# Designing an antibody against Ferredoxin-6

The target is Ferredoxin-6 from Spongiibacteraceae: MSENKNTIEMTFIESSGIKKVVEAKIGDSLMSVAKNNMVEGVDADCGGCCACGTCRIYMDENNPALFGEADEMEAAMLDFAAEGDSSQRLSCQIIVSENFAGAEIKIVV

The starting antibody Fv, numbered sequentially along each chain: VH: QVQLLQSGAELVRPGSSVKISCKASGYTFTDRAMHWVKQRPGQGLEWIGQIKPKDGETHYNGNFRDKATLTADKSSSTAYMHLSSLTSEDSAVYFCARRSADEIIKEYWGQGTLVTVSA VL: DIQMTQSPASLSVSVGETVTITCRASENINFKLIWYQQKQGKSPQLLVYAAAILADGVPSRFSGSGSGTQYSLKINSLQSEDFGSYYCQHNKGYPWTFGAGTKLEIK

Modelled complex:
């Protein structure tokens, strides 16, 4: 539905299991949306450089295409930080699109 | 503060076995894999393998598959490496290490455990 | 297994000089390269991961670079505390093999 210009509704799942339903502006990064909505586990001020481990999320295994492909540098950082868990992405590298409507995004601790 | 404290030096005979411990503190033990590394005197580093304490999953360097067994005890936050059928080639310092992926990307290493295999 | 060929095996250099250490992987490791420093009698310390990202607290005189099969660690304006051994390691896939090391000594 495109009646709401530029925003969609989505859910973050904190490591505790608490769900935070948020309104996300299309074009914002997933990290920015989480931070602006005080989602636990993404509040660290890493400067957005992909060099810290606090912006990692689990991809929806049923809809991995939603998250795009990590470039080689993100993949190398994730292999180091996530220790081979291919289900993770850096939320600072993912831009919200209208296709995120209803998505549930799980935070990596 | 994250700390990995390894068991003390071992002097053992050929053909015997030894179990080295690595006690973790300052973080949730099940959140990160533990790596083990060998260094013979005056020589370089060899990766032995890793264990994920959460479910006990292990990966080994093939050179160590019949030599080393990695285990973890969640209740004591301690990782273990058992070395079997010891020979002089097993005389080395052994390290445990883990990565941090929190706000700061860092690694923590144990102080090393010297194993000497002497006839 | 992926083999890491590290060179040189040793260097004798003076404080203030610039040093470059190289690692060649037997196959493309896609920036999945780590650099360690080890001072005599101490545990290794992380310097660089993902080929070029400095670990926290590492001085800016250290830099990592490279791609594909060829990677380098550069130390500008060497300081007395930089002497020791340096190792590369890939984390492309298991096993996570190390290079043979480079011993950096005072000239």
């Amino acid at each position: 539905m495109s009646e709401n210009k530029n925003t969609i509704e989505m859910t973050f799942i904190e490591s505790s299991g608490i769900k935070k339903v948020v309104e996300a502006k299309i074009g914002d990064s997933l990290m920015s949306v989480a931070k602006n909505n005080m989602v636990e586990g993404v509040d660290a001020d890493c400067g957005g450089c992909c060099a810290c481990g606090t912006c990692r999320i689990y991809m929806d295994e049923n809809n991995p295409a939603l998250f795009g492909e990590a470039d080689e540098m993100e993949a190398a950082m994730l292999d180091f930080a996530a220790e081979g868990d291919s289900s993770q992405r850096l939320s600072c590298q993912i831009i919200v699109s209208e296709n995120f409507a209803g998505a549930e995004i799980k935070i990596v601790v | 503060q994250v700390q990995l404290l390894q068991s003390g030096a071992e002097l053992v005979r050929p053909g015997s076995s030894v179990k080295i411990s690595c006690k973790a503190s300052g973080y949730t033990f099940t959140d990160r894999a533990m790596h083990w590394v060998k260094q013979r005197p005056g020589q370089g580093l060899e990766w032995i393998g890793q264990i994920k304490p959460k479910d006990g999953e292990t990966h080994y360097n093939g050179n160590f598959r019949d030599k080393a067994t990695l285990t973890a005890d969640k209740s004591s936050s301690t990782a273990y490496m058992h070395l079997s059928s010891l020979t002089s080639e097993d005389s080395a310092v052994y390290f445990c290490a883990r990565r941090s992926a929190d706000e700061i990307i860092k690694e923590y290493w144990g102080q090393g455990t010297l194993v000497t295999v002497s006839a | 297994d992926i083999q890491m060929t590290q060179s040189p095996a040793s260097l004798s250099v003076s404080v203030g000089e610039t040093v470059t250490i190289t690692c060649r992987a037997s196959e493309n490791i896609n920036f999945k390269l780590i650099w360690y420093q080890q001072k005599q009698g101490k545990s290794p310390q992380l310097l660089v991961y993902a080929a070029a990202i400095l670990a926290d607290g590492v001085p800016s005189r250290f830099s990592g670079s490279g791609s594909g099969t060829q990677y380098s660690l550069k130390i500008n304006s060497l300081q007395s505390e930089d002497f020791g051994s340096y190792y590369c390691q890939h984390n492309k896939g298991y096993p996570w093999t190390f290079g043979a090391g480079t011993k950096l000594e005072i000239k």

All structures and binding outcomes here are computed, not measured.

## Design 1

Changing heavy-chain Ala33 and Ala101 to Val is likely a wash. Val33 keeps the backbone hydrogen bond to target Glu83 and adds packing there, while Val101 leaves target Ala81 and only grazes Arg56. Gain and loss may cancel, and the starting design stays.

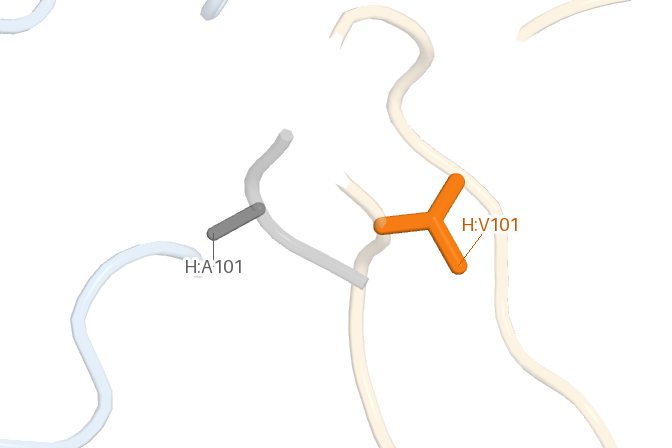
Heavy-chain Ala101 to Val, with old side chains gray, new ones orange and target residues blue, though none is near enough to appear here. In every panel, a dashed line is a polar contact in that particular model; only those that persist from model to model count as bonds in the text.

## Design 2

Introducing light-chain Tyr49 to Gly, Ile53 to Val and Asn91 to Gly is predicted to lower binding sharply. No reliable pose emerges. Framework residue Tyr49 had hydrogen-bonded to the target's Ala51 backbone and packed against Phe80. Glycine has no side chain for either job, a plausible cause.

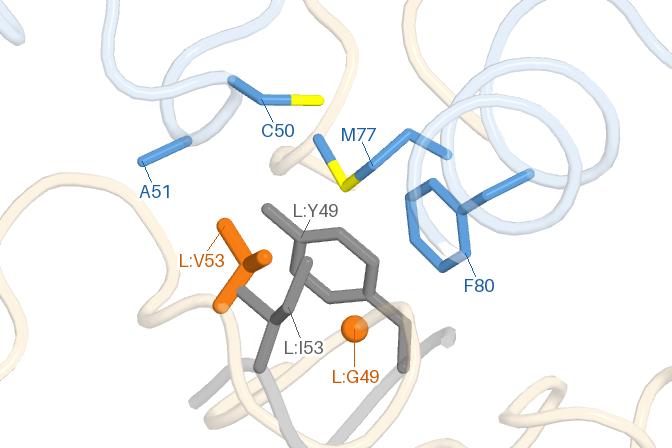
Light-chain Ile53 to Val and Tyr49 to Gly near target Ala51, Met77 and Phe80.

## Design 3

Here's the deal with light-chain Phe31 to Thr plus Asn91 to His: predicted binding is far worse, with no dependable pose. Phe31 had rested against target Glu72 and Met73, and Asn91 had brushed Asp79 and Phe80. Lost packing or crowding by histidine could be responsible.

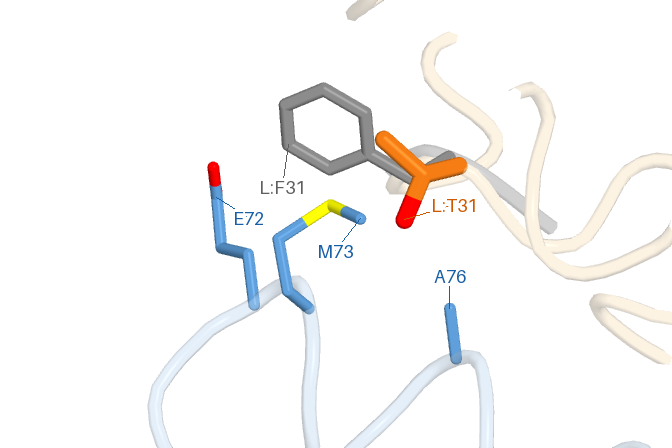
Light-chain Phe31 to Thr near target Glu72, Met73 and Ala76.

## Design 4

The variant with heavy-chain Arg32 to Lys, heavy-chain His35 to Asp and light-chain Tyr49 to Gln — drop; it is expected to bind far worse. Its placement is uncertain. Glutamine lacks the ring that met target Phe80, and Asp35 may bring negative charge near target Glu83.

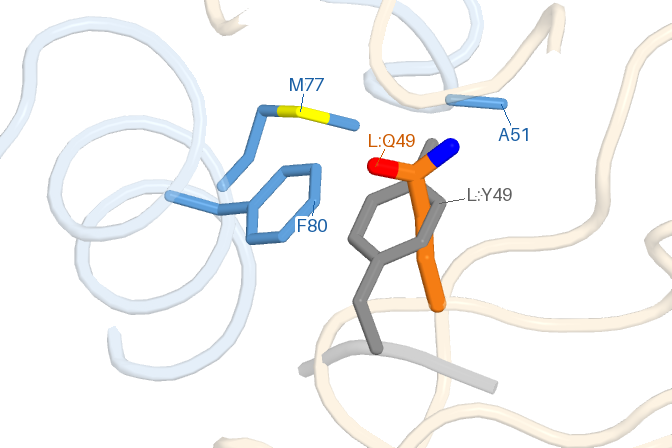
Light-chain Tyr49 to Gln near target Ala51, Met77 and Phe80.

## Design 5

Combining heavy-chain Asp102 to Tyr and Ile105 to Phe is likely a major setback, leaving no trustworthy pose. In CDR-H3, Asp102 had skimmed target Gly53 and Thr54, while Ile105 had packed against Cys52 and Phe80. Two aromatic rings may be too bulky here.

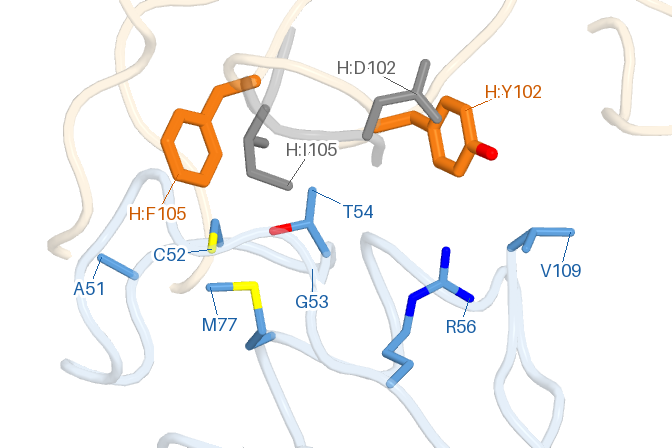
Heavy-chain Ile105 to Phe and Asp102 to Tyr near target Cys52, Gly53 and Thr54.

## Design 6

Introducing heavy-chain Arg32 to Gly, heavy-chain Ala33 to Glu and light-chain Phe31 to Met is expected to weaken binding greatly. The complex cannot be placed reliably. Removing Arg32 ends its like-charge encounter with target Arg56, but Glu33 may create another with target Glu83.

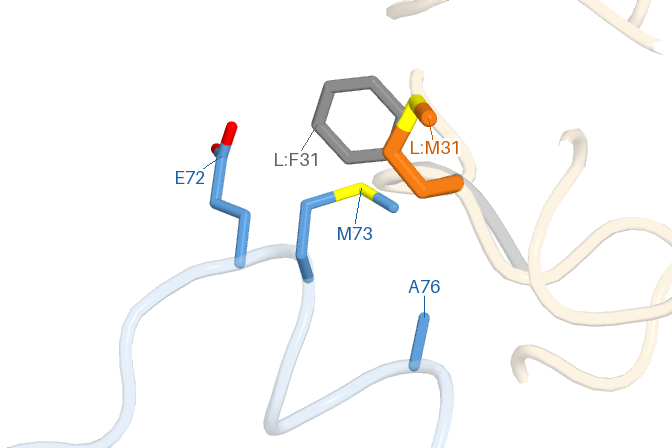
Light-chain Phe31 to Met near target Glu72, Met73 and Ala76.

## Design 7

With heavy-chain Asp102 to Tyr, heavy-chain Glu103 to Gly and light-chain Lys32 to Leu, here's the deal: modelled binding is far worse, and the pose is unresolved. Leucine cannot form Lys32's salt bridge to target Asp79, and glycine may loosen CDR-H3 near target Thr54. Tyr102, shared with Design 5, is also suspect.

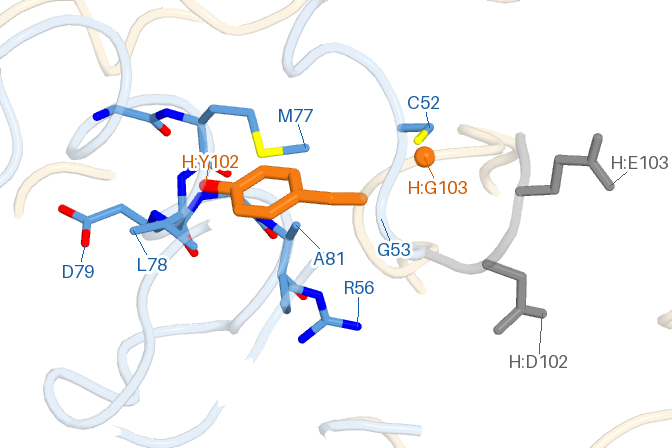
Heavy-chain Asp102 to Tyr and Glu103 to Gly near target Gly53, Arg56 and Phe80.

## Design 8

The heavy-chain Ala33 to Tyr and light-chain Ile53 to Leu variant — a keeper; it is predicted to bind better. Tyr33 retains the backbone hydrogen bond to target Glu83 and adds packing against it. Leu53 touches target Ala51 and Met77, as isoleucine did. The added packing may help, though neither replacement is tested alone. Both carry forward into the best design so far.

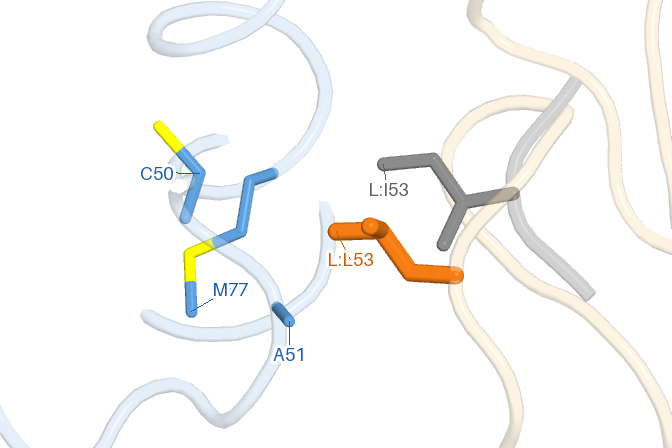
Light-chain Ile53 to Leu near target Cys50, Ala51 and Met77.

## Design 9

Heavy-chain Arg32 to Lys, with light-chain Phe31 to Trp and Asn91 to Asp, is likely a setback. In the best design so far, Arg32 forms a salt bridge with target Glu83 and hydrogen-bonds to the Ala81 backbone. Lysine barely reaches either, perhaps because it lacks arginine's broad, multi-donor tip. Trp31 keeps target Met73 but loses Glu72, and light-chain Asn30's hydrogen bond to Glu72 disappears too.

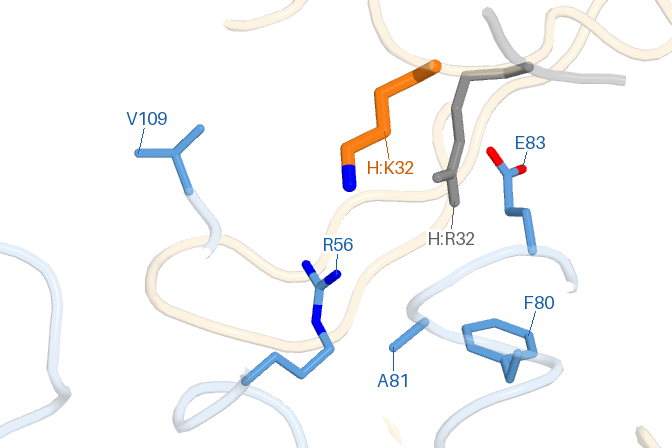
Heavy-chain Arg32 to Lys near target Arg56, Ala81 and Glu83.

## Design 10

Introducing light-chain Ala52 to Ser and Asn91 to Ser is predicted to raise binding. Where Asn91 only brushed target Asp79, Ser91 hydrogen-bonds to it, although light-chain Lys32 loses its salt bridge there. Ser52 gains a faint contact with target Met73. A small hydroxyl seems to suit the carboxylate, and both serines are kept.

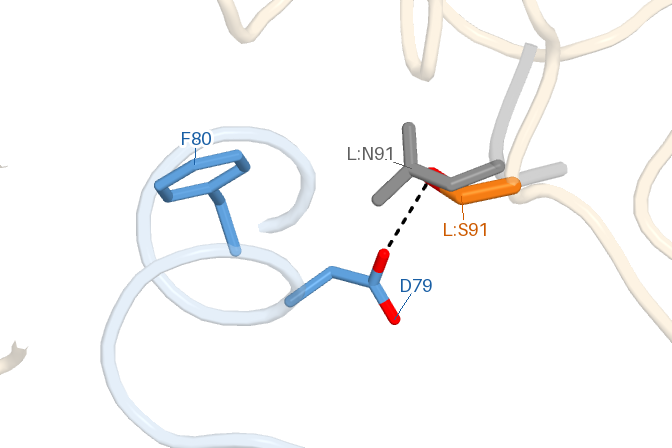
Light-chain Asn91 to Ser near target Asp79 and Phe80.

## Design 11

So here's the deal with heavy-chain Arg99 to Lys plus light-chain Leu53 to Val: it is expected to bind worse. Lys99 still meets target Phe80 and adds a salt bridge to Glu83, while Val53 touches target Ala51 as well as Met77. However, light-chain Ser91 loses its hydrogen bond to target Asp79, which may outweigh these gains.

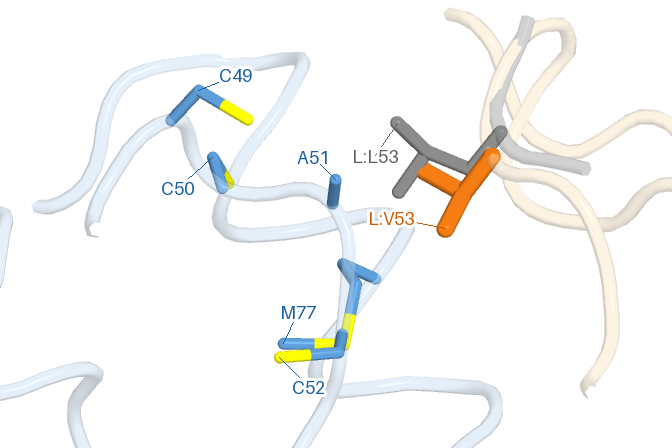
Light-chain Leu53 to Val near target Ala51 and Met77.

## Design 12

The variant with heavy-chain Arg99 to Ser, light-chain Tyr49 to Phe and light-chain Leu53 to Phe — drop; predicted binding falls steeply, with no credible pose. Serine is probably too short to reach target Phe80. Phe49 lacks the hydroxyl that presumably bonded to target Ala51, and Phe53 may crowd target Met77.

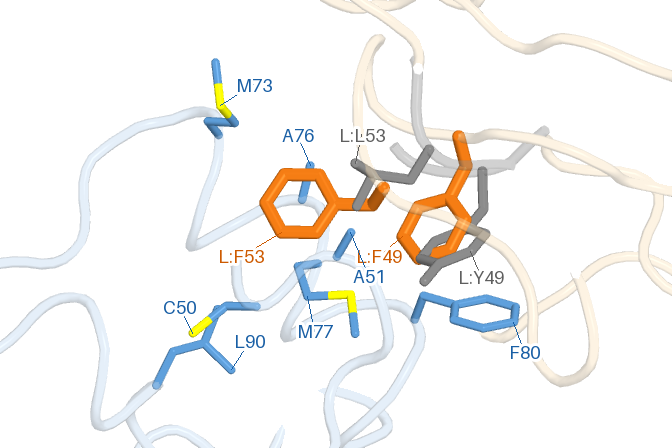
Light-chain Leu53 to Phe and Tyr49 to Phe near target Ala51, Met77 and Phe80.

## Design 13

Heavy-chain Asp102 to Glu and Glu107 to Ser, with light-chain Lys32 to Leu, is likely a setback. Glu102 remains peripheral, and Ser107 loses a faint contact with target Phe80. Leu32 preserves packing against target Ala76 and Asp79 but removes a positive charge beside that acid. Light-chain Asn30 also loses its hydrogen bond to target Glu72, so weaker polar pairing may be the cost.

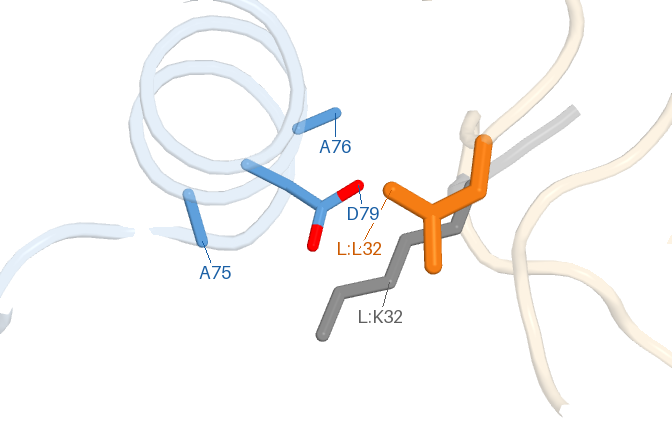
Light-chain Lys32 to Leu near target Ala75, Ala76 and Asp79.

## Design 14

Introducing heavy-chain Ile105 to Asn, light-chain Phe31 to Lys and light-chain Ser91 to Lys is expected to lower binding. Polar Asn105 gives up isoleucine's packing against target Phe80, and Lys31 keeps target Glu72 but loses Met73. Despite its complementary charge, Lys91 only grazes target Asp79, and the hydrogen bond is gone. Heavy-chain Ile104 gains target Gly53, but heavy-chain Ala101 slips off Ala81.

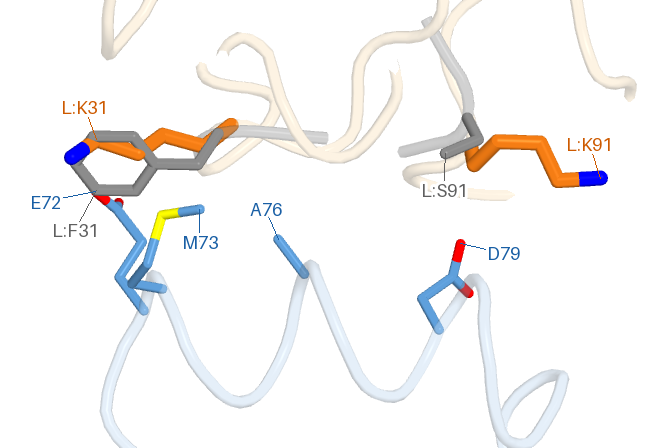
Light-chain Phe31 to Lys and Ser91 to Lys near target Glu72, Met73 and Asp79.

## Design 15

Here's the deal with heavy-chain Glu107 to Asp, light-chain Phe31 to Asn and light-chain Leu53 to Val: the variant is predicted to bind better. Asp107 has no steady contact, Asn31 only skims target Glu72, Met73 and Ala76, and Val53 stays against target Met77.

The gains appear elsewhere. Heavy-chain Ile105 packs against target Thr54, while light-chain Tyr49 hydrogen-bonds to the target's Gly53 backbone and packs against Met77. Smaller side chains may let the interface settle, though Val53 brought no net gain alongside Design 11's other replacement. All three carry forward.

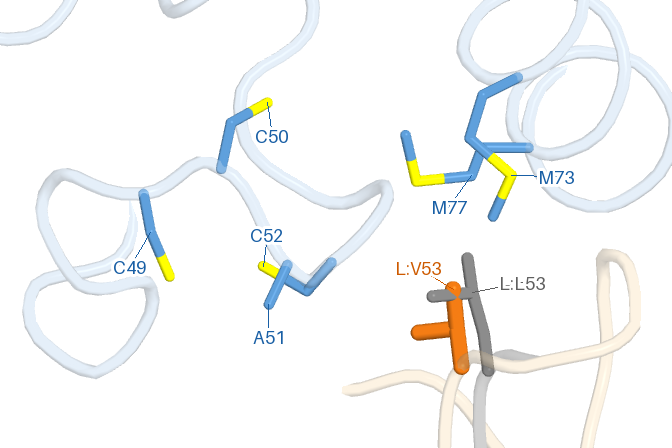
Light-chain Leu53 to Val near target Ala51, Met73 and Met77.

## Design 16

The variant with heavy-chain Ile104 to Gly, light-chain Val53 to Ile and light-chain Ser91 to Phe — drop; it is expected to bind far worse and has no reliable pose. Phenylalanine cannot supply Ser91's hydrogen bond to target Asp79, and glycine may slacken CDR-H3 near target Thr54. Ile53, tolerated at the start, is a less likely culprit.

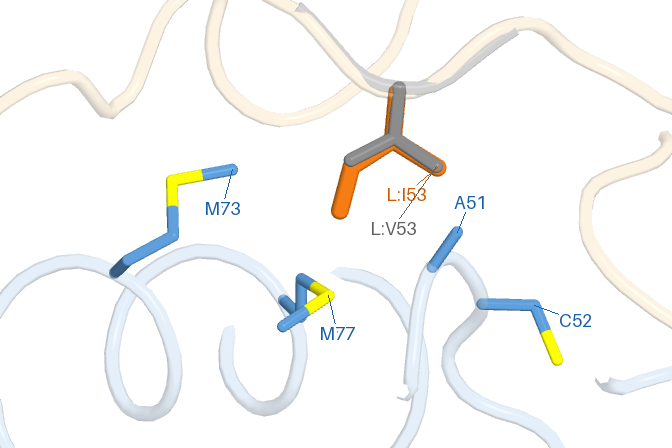
Light-chain Val53 to Ile near target Ala51, Met73 and Met77.

## Design 17

Pairing heavy-chain Ile104 to Leu with light-chain Ala50 to Ser is likely a major setback, with no dependable pose. Ala50 had nestled against target Ala76 and Met77, a nonpolar patch that may suit a hydroxyl poorly. Ile104 had only brushed target Thr54, so contacts say little about its part.

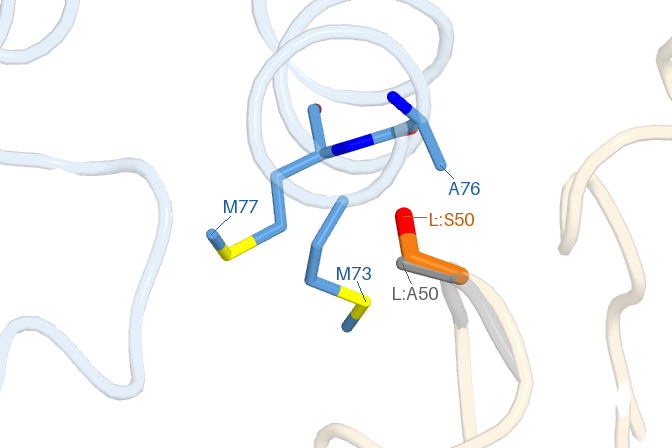
Light-chain Ala50 to Ser near target Met73, Ala76 and Met77.

## What this target wants

Design 15 is the best overall, predicted to bind far better than the start, with moderate confidence in its interface. It carries heavy-chain Tyr33 and Asp107 and light-chain Asn31, Ser52, Val53 and Ser91.

Its sequence: VH: QVQLLQSGAELVRPGSSVKISCKASGYTFTDRYMHWVKQRPGQGLEWIGQIKPKDGETHYNGNFRDKATLTADKSSSTAYMHLSSLTSEDSAVYFCARRSADEIIKDYWGQGTLVTVSA VL: DIQMTQSPASLSVSVGETVTITCRASENINNKLIWYQQKQGKSPQLLVYAASVLADGVPSRFSGSGSGTQYSLKINSLQSEDFGSYYCQHSKGYPWTFGAGTKLEIK

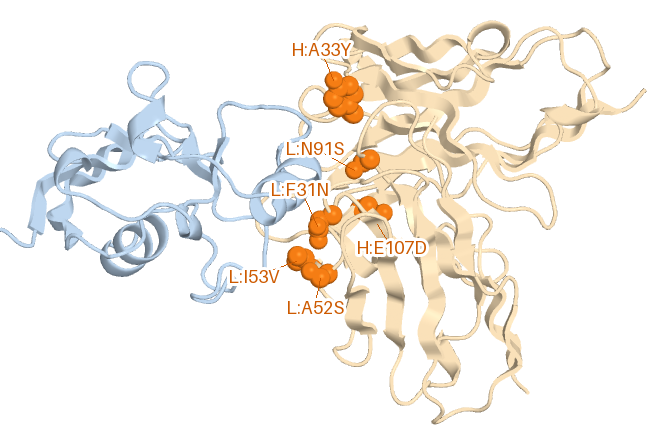
The final complex, with the target pale blue, the binder pale orange and changed side chains as orange spheres.

The predictions favor enclosing target Phe80 with heavy-chain Arg99 and Ile105 and light-chain Ile34, Leu46 and Tyr49. Light-chain position 49 appears to need both ring and hydroxyl. Target Ala76 and Met77 suit compact nonpolar partners: alanine at light-chain 50 and an aliphatic residue at 53.

Around this core, the predictions favor heavy-chain Arg32 and Tyr33 against target Glu83, and small heavy-chain Ala101 by target Ala81 and Arg56. Light-chain Ser91 and Lys32 suit target Asp79, and light-chain Asn30 meets target Glu72. Light-chain 31 need not be aromatic.

The predictions disfavor new aromatic rings or glycines in CDR-H3, bulk at light-chain 91, acids near target Glu83 and polar replacements against the nonpolar patch. Because every design combines replacements, these preferences remain inferences.